Scientist: The starting design is a nanobody, and its target is an anti-sigma factor antagonist from Streptomyces, perhaps one domain of it. Both chains are numbered sequentially as shown.
Target sequence: MTPIHDADRPARRLRAEQRTAAGIRVVSLHGEIDHNAKDLLRKALGPYDARPAHIVADLGGVTFLDSSGISVFIAAHQQIADAGGWLRIAAPQEAVREVLRLVTVDSVIACYPTLEQALSG
Starting nanobody: QVQLVESGGGSVQAGGSLRLSCAASGNISSFFALGWFRQGPGKEREGVASIFTDVDATYYTDSVKGRFTISQDNAKNTIYLQMNSLKPEDTAMYFCAGIPEDRVSTGGTESDFYWGRGTQVTVSS
How does it sit?

Colleague: It sits across a largely greasy helical surface with a few polar groups. The binder's Phe32 reaches target residues Ser67, Ile70, Ser71, Ile74 and Val103. Its Phe52 lies on target Ile74 and Val105, and Val55 also meets Ile74. From the long third loop, Ile99 meets target Val103, Phe113 meets Leu102, and Ser105 and Thr106 reach the stretch around Phe64 to Asp66. Everything here is computed, not measured: models generated the interfaces, and scoring them gave the binding predictions.

Scientist: Take Ser105→Ala first. The serine rests against target Phe64 and Asp66. What does removing its hydroxyl do?

Colleague: Predicted binding is essentially unchanged, so the parent sequence stays. Ala105 keeps both neighbors. The serine hydroxyl makes no hydrogen bond in the model, which probably explains why losing it costs so little.

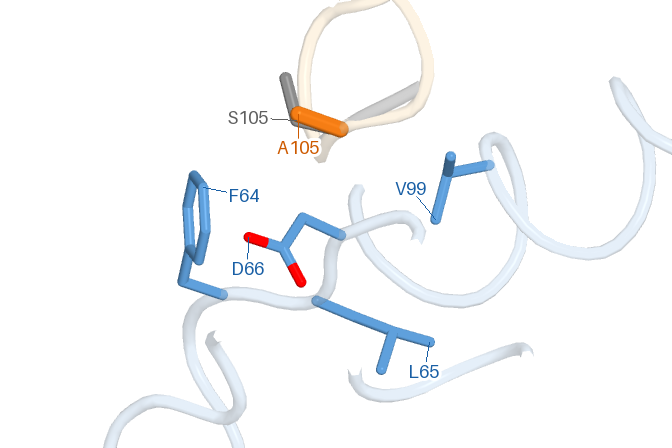
Ser105→Ala, with the old side chain in gray, the new one in orange and target residues Phe64, Leu65, Asp66 and Val99 in blue. Dashes in these pictures mark polar contacts in a single prediction; the discussion ignores those that don't recur across predictions.

Scientist: Now a triple mutant, Phe32→Tyr/Ser105→Trp/Gly108→Ala. Phe32 covers the Ser67, Ile70, Val103 area, Ser105 touches Phe64 and Asp66, and Gly108 only grazes Leu102.

Colleague: Predicted binding is much weaker, and the parent sequence is kept. The model doesn't settle on a reliable placement, so there are no new contacts to interpret. Nor can the loss be assigned to any one of the three substitutions.

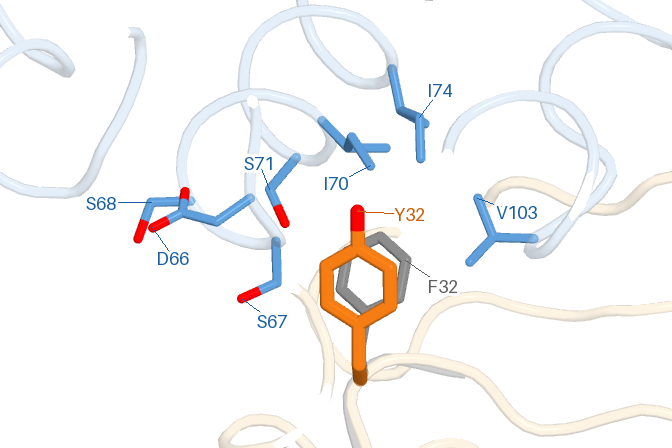
Phe32→Tyr, laid onto the earlier design's pose, with target residues Asp66, Ser67, Ser68, Ile70, Ser71, Ile74 and Val103.

Scientist: What about Phe113→Trp? That phenylalanine packs against target Leu102.

Colleague: This one is predicted to bind much more strongly, and Trp113 enters the parent sequence. The tryptophan side chain now hydrogen-bonds to the backbone of Leu102. Nearby, Val55 picks up Ser71 and Ile99 picks up Leu102. A likely reason is that tryptophan remains a large aromatic while adding a polar group that phenylalanine lacks.

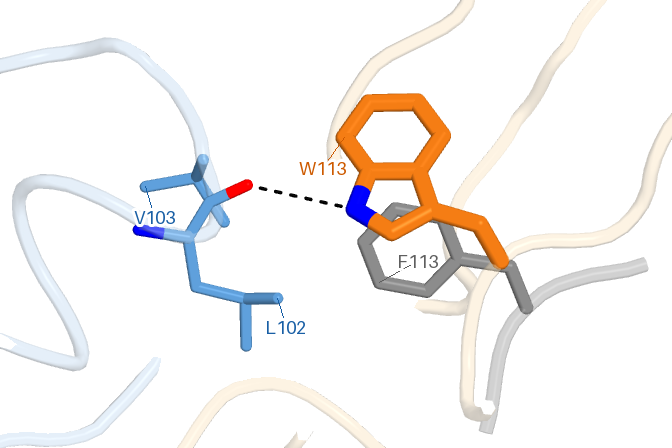
Phe113→Trp, with target residues Leu102 and Val103.

Scientist: Phe32→Tyr again, this time alone. In the new parent sequence, Phe32 packs on target Ser67, Ile70 and Val103.

Colleague: Much weaker predicted binding, so Phe32 stays. Tyr32 does gain hydrogen bonds, to Ser71 and to the backbone of Ser67, but it gives up Ile70 and Val103. Trp113 also loses its hydrogen bond to Leu102. The added hydroxyl probably sits poorly in a spot that is mostly greasy, and the new polar contacts don't appear to repay the loss.

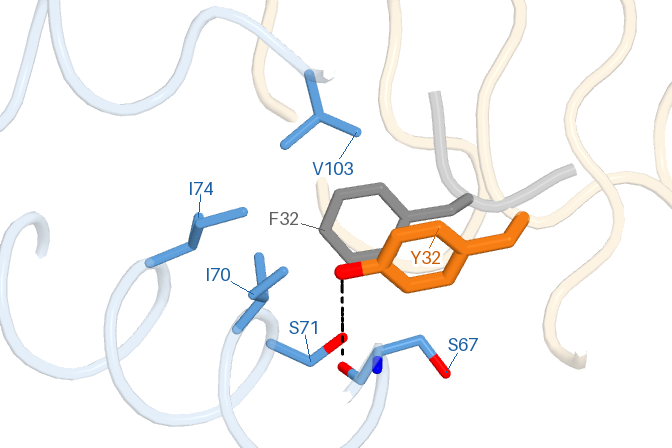
Phe32→Tyr, with target residues Ser67, Ile70, Ser71, Ile74 and Val103.

Scientist: Next, three substitutions in the third loop: Ile99→Ser/Glu101→Arg/Thr106→Leu. Ile99 packs on Leu102 and Val103. Glu101 offers a backbone hydrogen bond to Ser67. Thr106 lies against Phe64 and Ala95 and hydrogen-bonds with Leu65.

Colleague: The prediction is again much weaker binding, and the parent sequence stands. No trustworthy placement emerges for this mutant, so its contacts can't be read. The three changes remove a greasy side chain, reverse a charge and replace a polar residue, but this mutant can't say which of them matters.

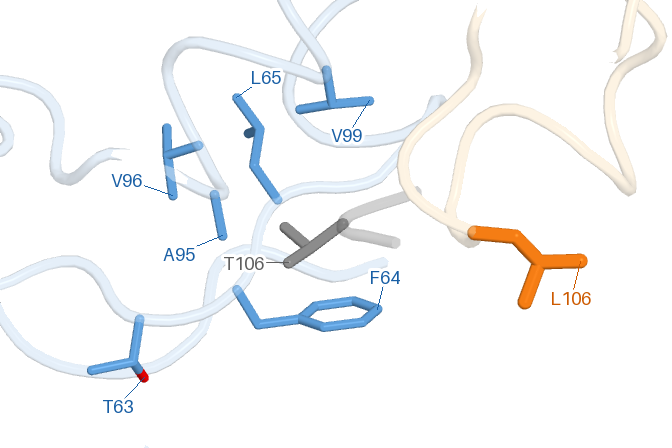
Thr106→Leu, laid onto the earlier design's pose, with target residues Thr63, Phe64, Leu65, Ala95, Val96 and Val99.

Scientist: And Phe32→His/Phe52→Val/Ser105→Leu? Phe32 has the contacts you described, Phe52 packs on Ile74, Val105 and Val108, and Ser105 sits by Phe64 and Asp66.

Colleague: Predicted binding falls a long way, and nothing is carried forward. Here too the modelled placement is unreliable. Both phenylalanines are replaced at once, by a more polar ring and by a smaller side chain, so their effects can't be separated from each other or from Leu105.

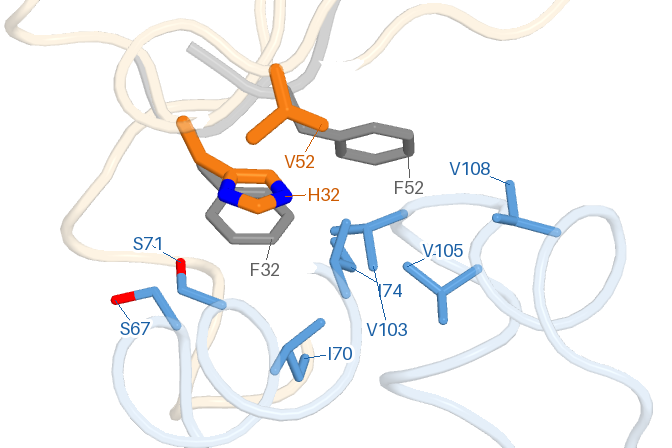
Phe32→His and Phe52→Val, laid onto the earlier design's pose, with target residues Ser67, Ile70, Ser71, Ile74, Val103, Val105 and Val108.

Scientist: Back to position 105 by itself, with Ser105→Asn. The serine still touches only Phe64 and Asp66.

Colleague: Predicted binding is stronger, and Asn105 joins the parent sequence. Its side chain hydrogen-bonds to Ser67, to both the side chain and the backbone. The neighboring Glu101 and Val104 lose their own backbone hydrogen bonds to Ser67, while Thr58 gains one to Gln78. Asparagine's longer, polar side chain probably suits the polar Ser67 better than serine's does.

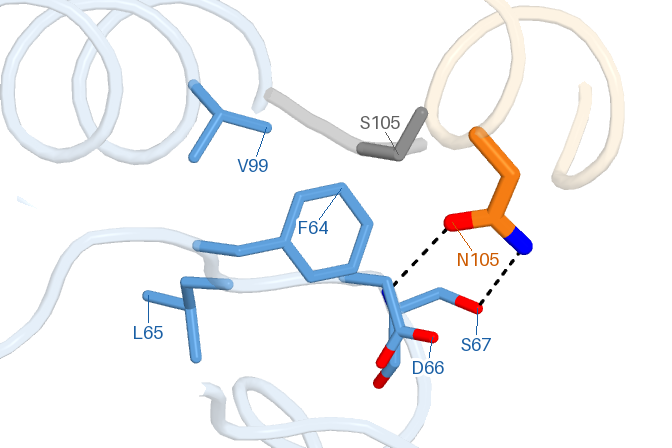
Ser105→Asn, with target residues Phe64, Leu65, Asp66, Ser67 and Val99.

Scientist: Now Ala33→Leu/Asp54→Glu/Thr106→Ala. Ala33 grazes Val103, Asp54 grazes Ser71, and Thr106 no longer has a lasting contact with the target.

Colleague: This mutant has stronger predicted binding, so all three substitutions are carried forward. Leu33 now packs properly on Val103. Glu54 still only brushes Ser71, and Ala106 makes no steady contact either. The larger greasy side chain at 33 is the obvious candidate for the gain, but the three are never separated.

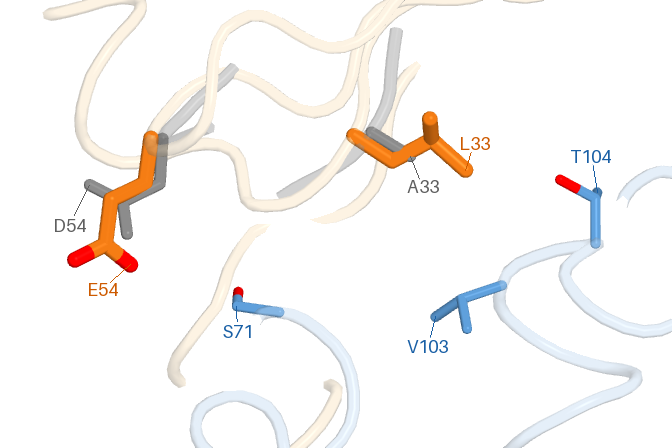
Ala33→Leu and Asp54→Glu, with target residues Ser71, Val103 and Thr104.

Scientist: Then Tyr59→Thr/Ile99→Val/Gly108→Asp. Tyr59 packs on Ile74, His77, Gln78 and Val108 and hydrogen-bonds to His77. Ile99 packs on Leu102, and Gly108 just meets Leu102.

Colleague: Much weaker predicted binding, and the parent sequence is retained. Thr59 keeps only Val108, Val99 has no more than a light touch on Val103, and Asp108 is still at the edge of Leu102. Two side chains have shrunk, which fits the lost contact, though the share of each substitution is unknown.

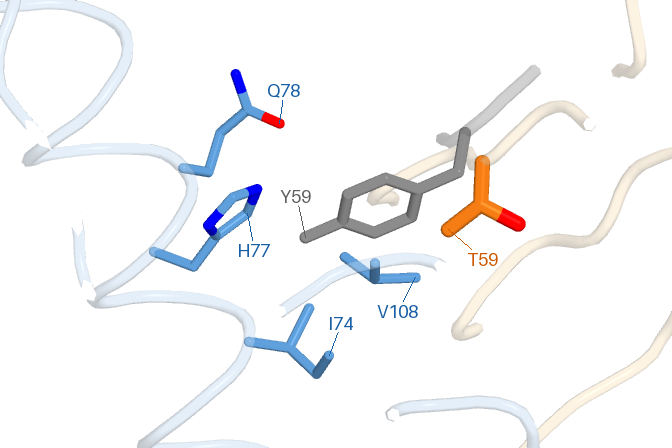
Tyr59→Thr, with target residues Ile74, His77, Gln78 and Val108.

Scientist: How about Phe52→Tyr/Glu101→Ala/Thr109→Gly? Phe52 packs on Ile74 and Val105, Glu101 packs on and hydrogen-bonds to Ser67, and Thr109 lightly touches Leu102.

Colleague: Predicted binding is weaker, so none of these is kept. Tyr52 holds its greasy neighbors and adds hydrogen bonds to Thr104 and the backbone of Val103. Ala101, however, barely reaches Ser67, and Asn105 loses its hydrogen bonds there. Weakened contact with Ser67 may be the cost, but this mutant alone can't prove it.

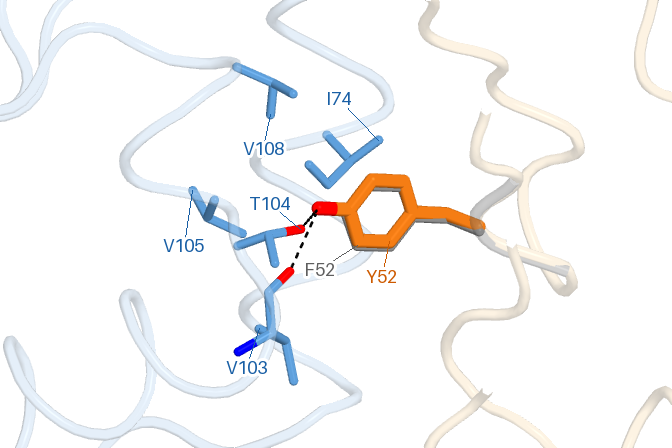
Phe52→Tyr, with target residues Ile74, Val103, Thr104, Val105 and Val108.

Scientist: So test Phe52→Tyr alone, from the same Ile74 and Val105 contacts.

Colleague: No real change in predicted binding, and Phe52 remains. Tyr52 makes the same new hydrogen bonds but lets go of Val105, so polar gain and greasy loss may roughly cancel. That suggests the previous drop owes more to Glu101→Ala, Thr109→Gly or both.

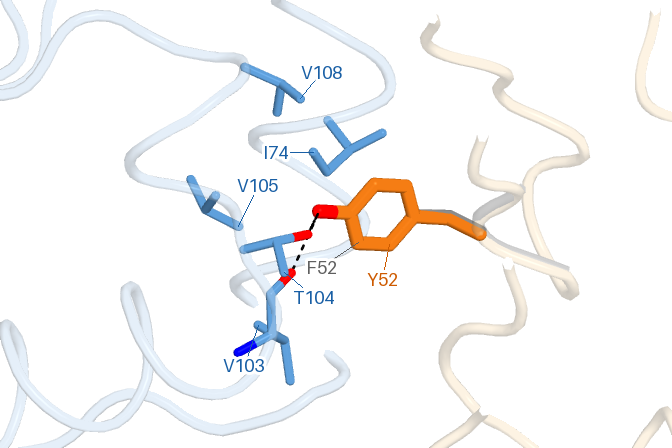
Phe52→Tyr as a single substitution, with target residues Ile74, Val103, Thr104, Val105 and Val108.

Scientist: Phe32→Ile keeps position 32 greasy but removes the ring. The phenylalanine packs on Ser67, Ile70 and Val103.

Colleague: Binding is predicted to be weaker, and Phe32 is kept. Ile32 still reaches Ser67 and Ile70 but misses Val103. Glu101 and Asn105 also lose their hydrogen bonds to Ser67, while Glu54 gains a salt bridge with Lys38. Isoleucine is smaller and has no flat ring, so it probably fills this spot less well.

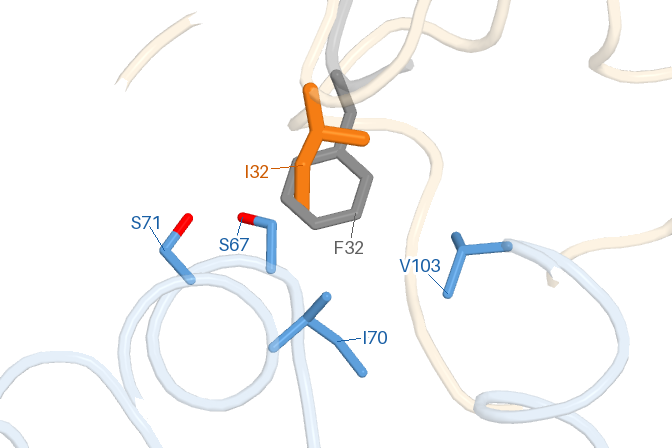
Phe32→Ile, with target residues Ser67, Ile70, Ser71 and Val103.

Scientist: And Asn105→Ser, given the asparagine's hydrogen bonds to Ser67?

Colleague: Weaker predicted binding, so Asn105 stays. Ser105 loses those hydrogen bonds and merely skims Leu65 and Val99. Val104 regains a backbone hydrogen bond with Ser67, apparently without making up the difference. Serine is polar too, but probably too short to do the same job.

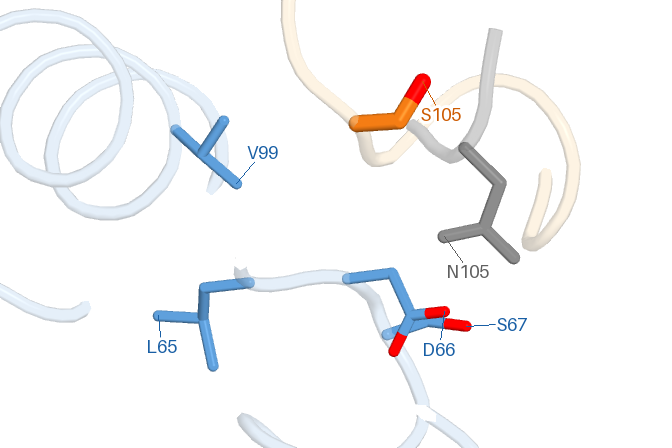
Asn105→Ser, with target residues Leu65, Asp66, Ser67 and Val99.

Scientist: Gly108→Val puts a greasy side chain where glycine only skirts Leu102. Does it help?

Colleague: No, predicted binding is weaker and Gly108 is kept. Val108 does pack on Val99 and Leu102, but Tyr59 loses Ile74 and Gln78, and Thr58 loses its backbone hydrogen bond to Gln78. Extra bulk here may disturb the fit elsewhere, though the contacts don't settle the matter.

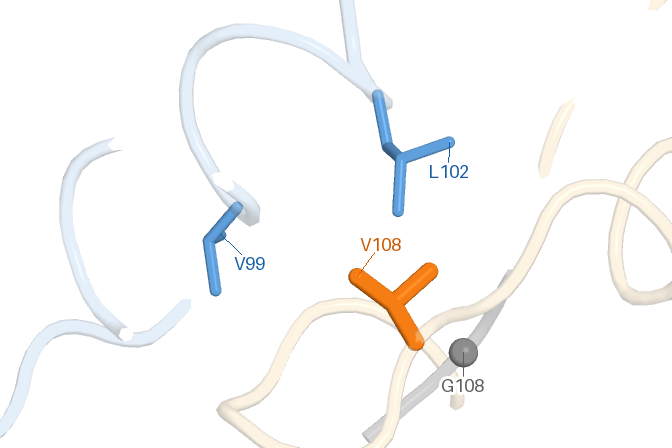
Gly108→Val, with target residues Val99 and Leu102.

Scientist: Ile99→Thr, then. The isoleucine packs on Leu102.

Colleague: Predicted binding is much weaker, and the parent sequence is unchanged. The binder shifts in the model, and Thr99 has no lasting contact with the target. Tyr59 loses its hydrogen bond to His77, and Ala57 leaves Gln78. Threonine is smaller and more polar, so it is probably a poor partner for a greasy leucine.

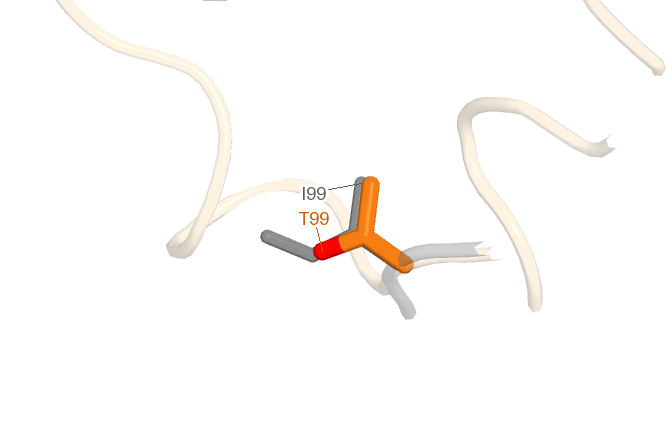
Ile99→Thr, with the old binder laid onto the new pose and no target residue close enough to be drawn.

Scientist: Tyr59→Val, alone? The tyrosine covers Ile74, His77, Gln78 and Val108 and hydrogen-bonds to His77.

Colleague: Weaker in the prediction, so Tyr59 stays. Val59 retains only Val108. A side chain this small probably can't span the patch that tyrosine covers.

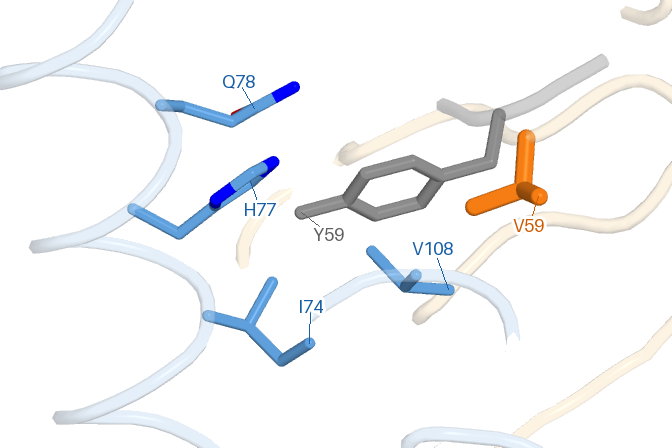
Tyr59→Val, with target residues Ile74, His77, Gln78 and Val108.

Scientist: Tyr59→Phe would keep the ring and drop only the hydroxyl.

Colleague: Predicted binding is about the same, and the parent sequence is left as it is. Phe59 packs on all four residues without the hydrogen bond to His77. Together with the valine result, this suggests that the ring matters more than the hydroxyl.

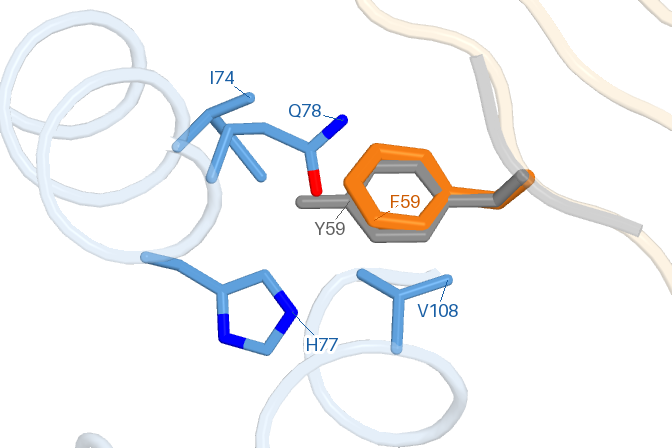
Tyr59→Phe, with target residues Ile74, His77, Gln78 and Val108.

Scientist: And Leu33→Gly/Ala57→Asp/Gly108→Ser? Leu33 packs on Val103, Ala57 on Gln78, and Gly108 touches Leu102 lightly.

Colleague: Much weaker predicted binding, so these are not adopted. The binder takes up a different pose, in which Asp57 packs on and hydrogen-bonds to Ser67, Gly33 barely meets Leu102, and Ser108 is near Glu98. Losing the greasy side chain at 33 may contribute, but the substitutions can't be told apart.

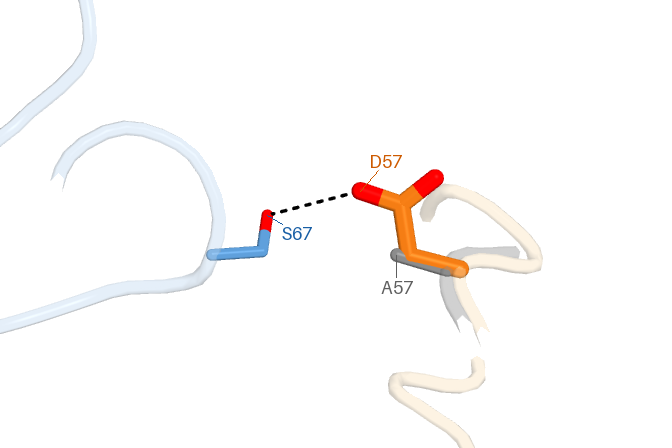
Ala57→Asp, with the old binder laid onto the new pose and target residue Ser67.

Scientist: Which design comes out best overall?

Colleague: The parent sequence as it now stands, carrying Ala33→Leu, Asp54→Glu, Ser105→Asn, Thr106→Ala and Phe113→Trp. Its predicted binding is much stronger than the starting design's.
Best design: QVQLVESGGGSVQAGGSLRLSCAASGNISSFFLLGWFRQGPGKEREGVASIFTEVDATYYTDSVKGRFTISQDNAKNTIYLQMNSLKPEDTAMYFCAGIPEDRVNAGGTESDWYWGRGTQVTVSS

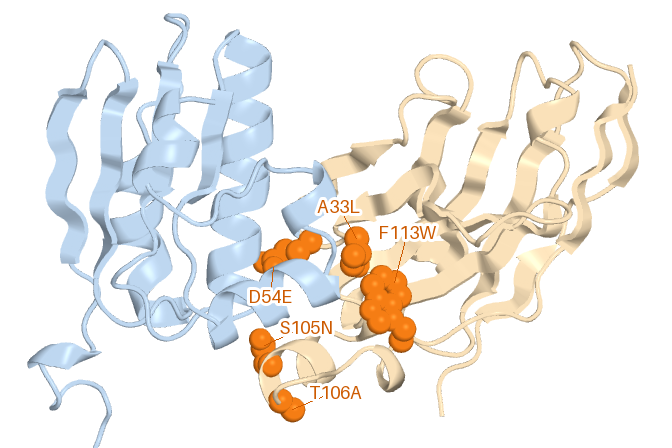
The whole final complex, with the target in pale blue, the binder in pale orange and the side chains that differ from the start as orange spheres.

Scientist: So what does this target want from a binder?

Colleague: The predictions favor large greasy or aromatic side chains over the helices, plus a few well-placed polar ones. Position 32 wants phenylalanine: tyrosine and isoleucine each weaken predicted binding on their own. Position 59 wants an aromatic ring over Ile74, His77, Gln78 and Val108, with or without the hydroxyl. Position 52 accepts phenylalanine or tyrosine. Position 99 favors isoleucine against Leu102, since threonine alone is very costly, and tryptophan at 113 gives a large predicted gain beside the same leucine.

At 105, asparagine suits Ser67, and serine falls short. Glu101 also contacts Ser67 and looks worth keeping, although it is only ever replaced alongside other residues. Leucine at 33 is promising on the same terms.

What to avoid is polarity or lost bulk at 32 and 99, a small side chain at 59, and valine at 108. Other replacements for Gly108 appear only in weaker combinations, so their own effects remain open. A new hydrogen bond is also no guarantee: Tyr32 gains two and is still predicted to bind much more weakly.